The target is a DUF1905 domain-containing protein from Actinomycetes, or possibly one domain of it. Its binding site combines a polar loop ending in a tryptophan, a largely hydrophobic patch of strands, and a charged stretch of helix.

Target sequence: MTHDASARSVDDEDDFEEFTFRARLQSDSDNAGAWTVVVWPGSYELLGSRMPVKVAGTVDDMPVSTSVLPFGDGAHMLPLRADVRRRLAARGTHLGDEVAVRLHRR

Starting nanobody: EVQLVESGGGLVQPGRSLTLSCAASGFTLSPYGMGWYRQAPGKQRELVAAIAYDVIEYADSVKGRFTISRDNAKNSIYLQMNSLRPEDTALYYCARSSLVGGLLVDVWGQGTQVTVSS

Numbering runs sequentially along each chain and follows no antibody scheme. The nanobody's framework meets the target loop around N31 and A32, while CDR2 and CDR3 share target W35 and the neighboring strands. Each mutant is built on the best design so far, the parent, and compared with it. All structures and binding effects here come from computation, and none has been measured.

The first mutant carries G101→D in CDR3, where the glycine only grazes target F71. The edit is predicted to be deleterious. No reliable pose emerges for the complex, so there are no new contacts to explain the result.

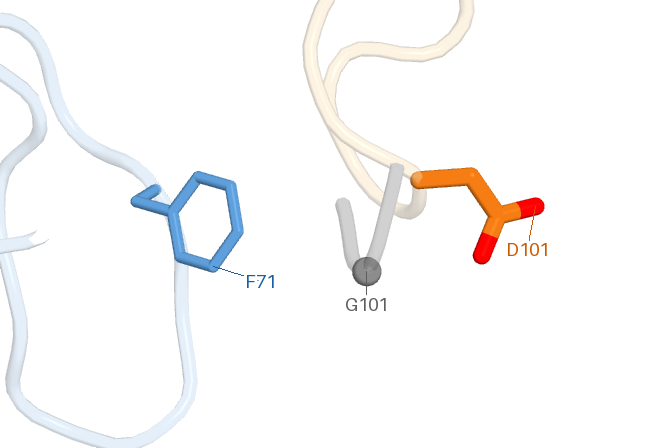
G101→D beside target F71, laid onto the parent's pose, with the old residue in gray, the new one in orange and the target in blue. Throughout, dashed lines are the polar contacts of just the one model drawn; the text counts only contacts that most of the models share.

In CDR2, D54→L replaces an aspartate that hydrogen-bonds to target S67. The modelled interaction gets much weaker, and the nanobody cannot be placed with confidence. Leucine's side chain cannot form hydrogen bonds, so the loss of a polar anchor is a plausible cause.

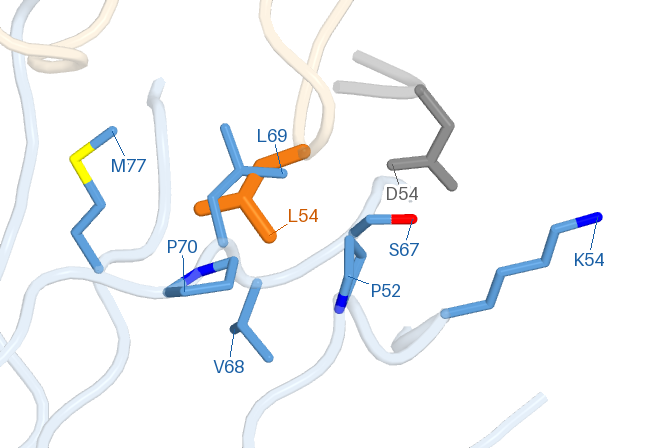
D54→L laid onto the parent's pose, near target K54, S67 and L69.

A50→L enlarges a CDR2 alanine that rests against target W35. The predicted effect is negative. Leucine still meets the tryptophan, but binder R45 loses its hydrogen bonds to target N31 and A32, and binder Y37 slides from N31 to G33. The extra bulk probably disturbs how the loop sits against the framework.

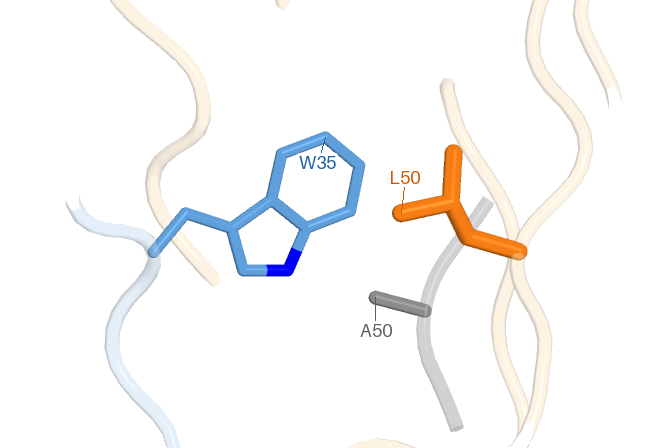
A50→L next to target W35.

L104→H changes a CDR3 leucine lying against target D28. This is predicted to be beneficial, and the mutant becomes the parent. Histidine only brushes target D28 and D30, while binder G101 gains a backbone hydrogen bond with target F71. A polar ring may suit these acidic neighbors better than a hydrocarbon does.

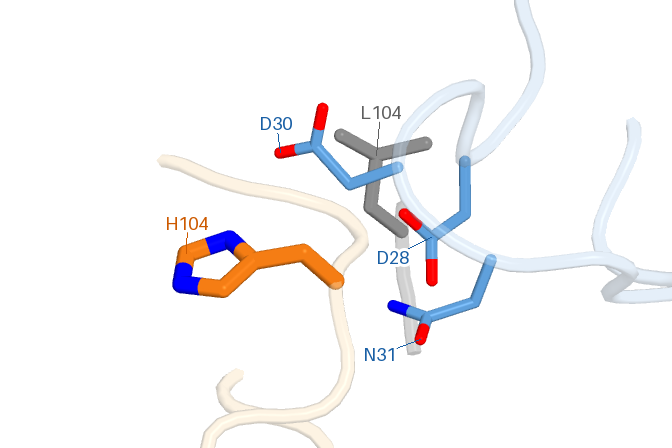
L104→H with target D28, D30 and N31.

The next mutant combines V100→S and G101→S. The valine lightly touches target F71, and the glycine makes the backbone bond to it. The modelled interaction gets stronger, so both edits are carried forward. Each serine only skims F71 and that bond is gone, but binder H104 now settles against target D28. The pair may favor a better CDR3 shape, though this mutant cannot separate their effects.

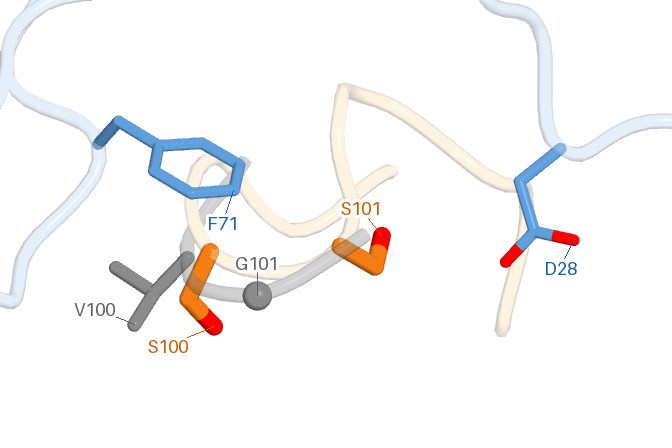
V100→S and G101→S near target D28 and F71, with the parent laid onto the new pose.

L103→S and H104→Q alter a leucine that contacts target W35 and M77 and the histidine beside target D28. Together they are predicted to weaken binding greatly. Both new residues make only glancing contact, and binder Y37 and R45 lose contacts with the target loop. Removing a hydrophobic side chain from a hydrophobic patch is a likely cost, although the glutamine could contribute.

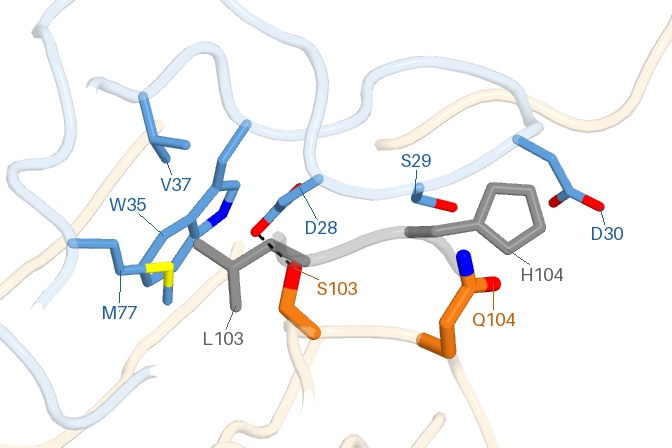
L103→S and H104→Q among target D28, W35 and M77.

L99→W puts a large aromatic where leucine lies on target P70 and M77. The predicted effect is strongly negative. Tryptophan contacts target F71 instead, and binder L103 picks up target V37. The ring seems too large for the leucine's spot, and its new partner apparently does not compensate.

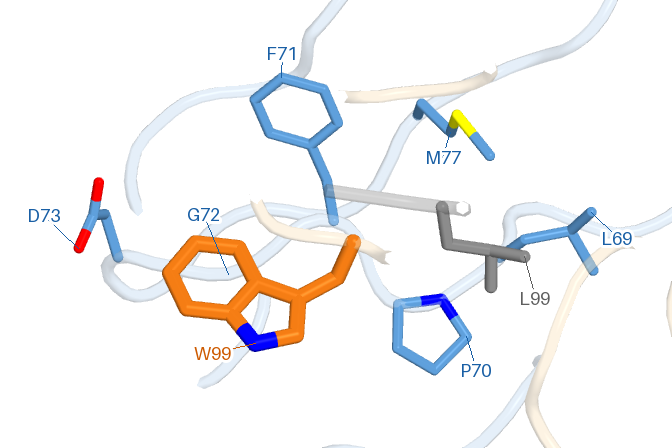
L99→W with target P70, F71 and M77.

E57→D comes paired with G102→A. The glutamate contacts target W35 and R81, hydrogen-bonds to the backbone of A82 and forms a salt bridge with R85, while the glycine barely reaches target V37, F71 and M77. The mutant is predicted to be highly deleterious. Aspartate keeps all the glutamate's contacts, but alanine takes over M77, which binder L99 and L103 both lose, and L103 also leaves W35. That suggests crowding in CDR3, though neither edit is tested alone.

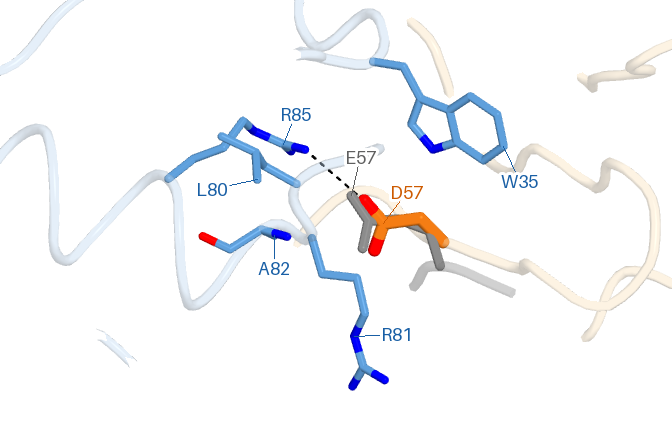
E57→D with target W35, R81, A82 and R85.

Y53→P and H104→F replace a CDR2 tyrosine spread across target P52, L69 and P70, and the histidine at target D28. The modelled interaction becomes far weaker, with no trustworthy pose. Proline removes an aromatic surface and constrains the backbone, and phenylalanine puts a nonpolar ring beside an acid. Either could be responsible.

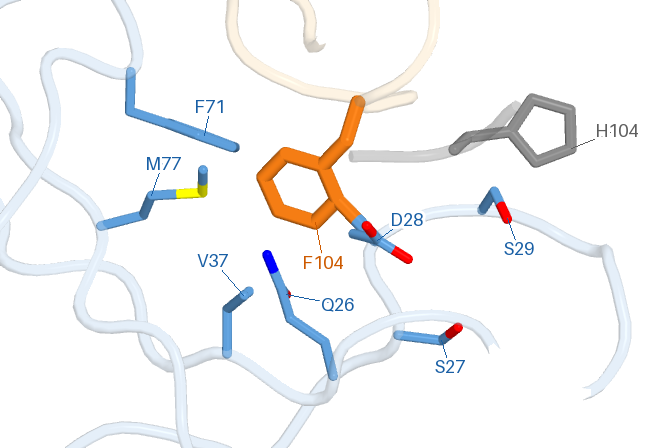
H104→F with target D28, V37, F71 and M77.

E57→N puts a shorter, neutral amide in place of the glutamate that reaches target W35, R81, A82 and R85. It is predicted to strengthen binding, and this mutant is the new parent. Asparagine gives up the R85 salt bridge but keeps the other partners. Binder E46 and L47 gain contacts with target A32 and A34, while binder Y53 and V55 lose P70 and L69. A closer fit at the loop may outweigh the salt bridge, since charge pairs near solvent often contribute little.

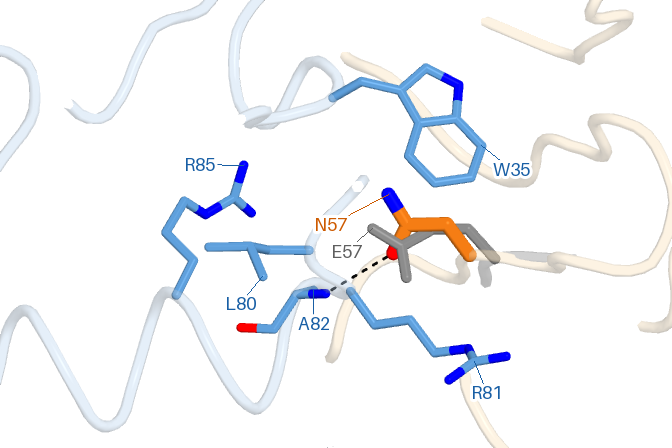
E57→N beside target W35, R81, A82 and R85.

V105→H edits a CDR3 valine in faint contact with target D28. The predicted effect is negative. Histidine contacts target D28, D30 and A32 and hydrogen-bonds to D30, but the pose shifts: binder Y37 and R45 lose contacts with target N31, and binder Q44 leaves A32. The local gains appear to come at the framework's expense.

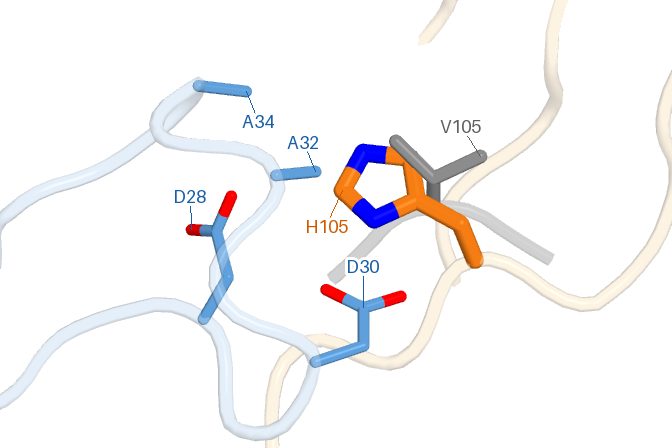
V105→H with target D28, D30, A32 and A34.

S100→V restores the original valine where serine just skims target F71. The reversion is predicted to weaken binding substantially. Valine touches F71 just as lightly, yet binder N57 loses target R81 and A82, and binder L99 loses target P70. Serine therefore matters in this parent, perhaps through loop shape, as its direct contacts offer no explanation.

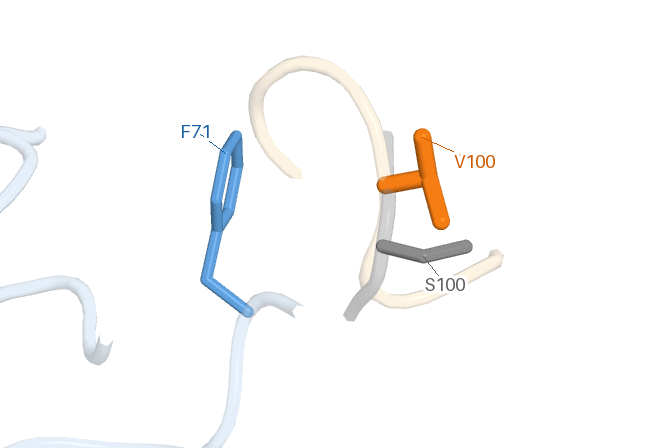
S100→V beside target F71.

G102→L and H104→Q change the glycine hovering near target V37, F71 and M77, and the histidine on target D28. The modelled interaction gets much weaker. Leucine lands on target W35 and M77, binder L99 and L103 lose M77, and glutamine finds no lasting partner. This echoes the earlier alanine at 102 and suggests competition for one patch, although losing the histidine may also count.

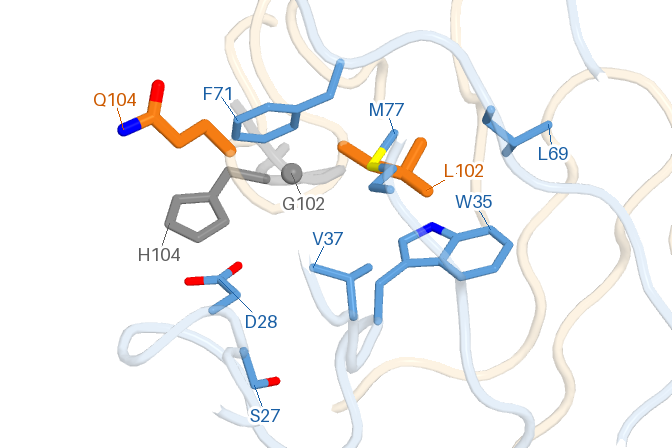
G102→L and H104→Q with target D28, W35 and M77.

L103→I swaps the leucine on target W35 and M77 for its isomer. The edit is predicted to be strongly deleterious. Isoleucine keeps W35 but trades M77 for V37 and F71, and binder Q44, R45 and E46 lose their contacts with target A32. Branching nearer the backbone probably changes how the nanobody seats, so shape appears to matter as well as hydrophobicity.

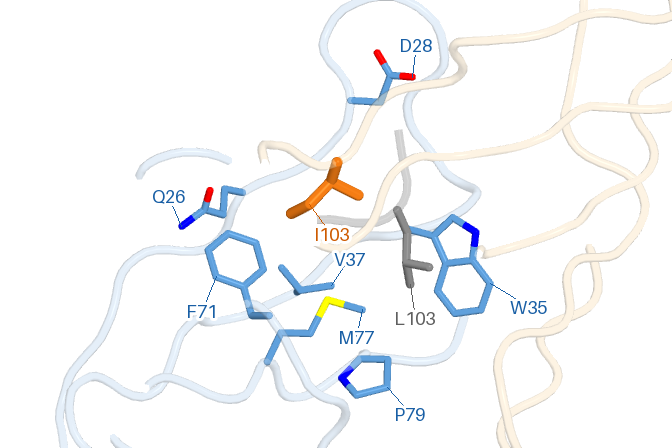
L103→I among target W35, V37, F71 and M77.

A50→T adds a hydroxyl and a methyl to the alanine against target W35. The predicted effect is large and negative. Threonine touches W35 and even hydrogen-bonds to it, but binder I56 and N57 lose their hydrogen bonds to target R81 and A82. As with leucine here, a larger residue seems to fit only by disturbing contacts elsewhere.

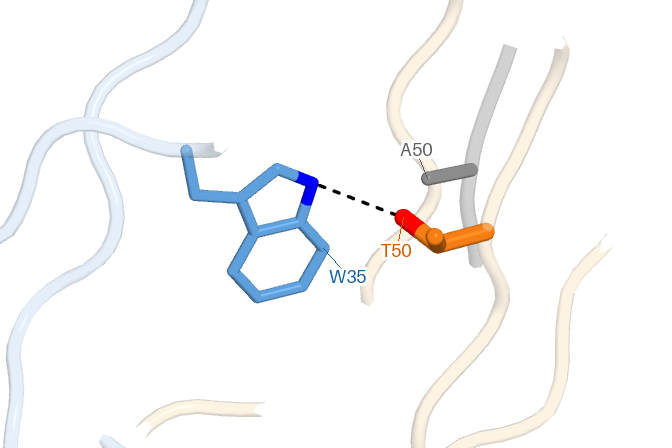
A50→T next to target W35.

S101→G and V105→K replace residues that lightly touch target F71 and D28, respectively. The pair is predicted to weaken binding sharply. Lysine forms a salt bridge with D28, but glycine has no stable contact, binder N57 loses target R81 and A82, and binder L99 loses target P70. A more flexible loop, a pull from the lysine, or both could be at work.

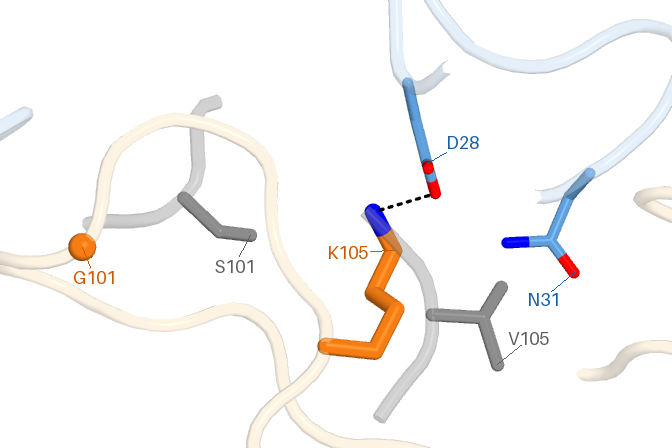
S101→G and V105→K with target D28 and N31.

G102→E introduces an acid at the glycine that grazes target V37, F71 and M77. The modelled interaction gets weaker. Glutamate finds no consistent partner, and binder Q44 and R45 lose contacts with the target loop. A charge is probably unsuited to this nonpolar patch, and the loop may also need glycine's small size or flexibility.

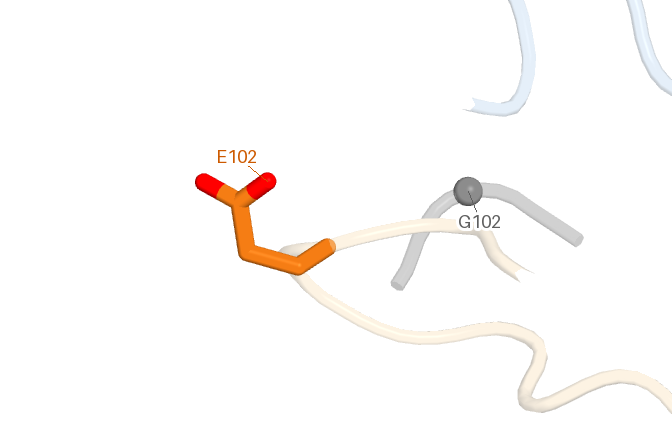
G102→E with the parent laid onto the new pose and no target residue close enough to draw.

The best design overall is the E57→N mutant, which also carries V100→S, G101→S and L104→H. It is predicted to bind far more strongly than the starting nanobody, and its interface is modelled with confidence.

Final sequence: EVQLVESGGGLVQPGRSLTLSCAASGFTLSPYGMGWYRQAPGKQRELVAAIAYDVINYADSVKGRFTISRDNAKNSIYLQMNSLRPEDTALYYCARSSLSSGLHVDVWGQGTQVTVSS

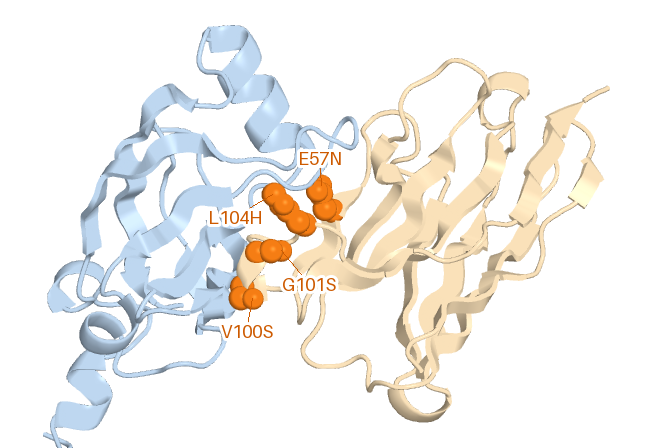
The whole final complex, with the target in pale blue, the nanobody in pale orange and the side chains that differ from the start as orange spheres.

The predictions favor a binder that holds the target's loop, strands and helix together. At the loop, framework Y37, Q44, R45, E46, L47 and W108 surround target N31 and A32, with R45 and L47 supplying backbone hydrogen bonds. On the strands, the favored design uses aromatic Y53 against target L69, acidic D54 against target K54 and S67, and hydrophobic V55 between target W35 and P79. Leucines at binder 99 and 103 cover target M77, and even isoleucine is a poor substitute at 103. Toward the helix, neutral N57 hydrogen-bonds to the backbone of target A82, and binder D60 pairs with target R86.

Around these anchors, the predictions favor alanine at binder position 50, glycine at 102, serines at 100 and 101, and histidine at 104 beside the acidic loop. They argue against extra bulk at 50, 99 and 102, acids at 101 and 102, and a nonpolar residue at 54. They also warn against adding a hydrogen bond or salt bridge, as at 50 or 105, when established contacts elsewhere are lost along the way.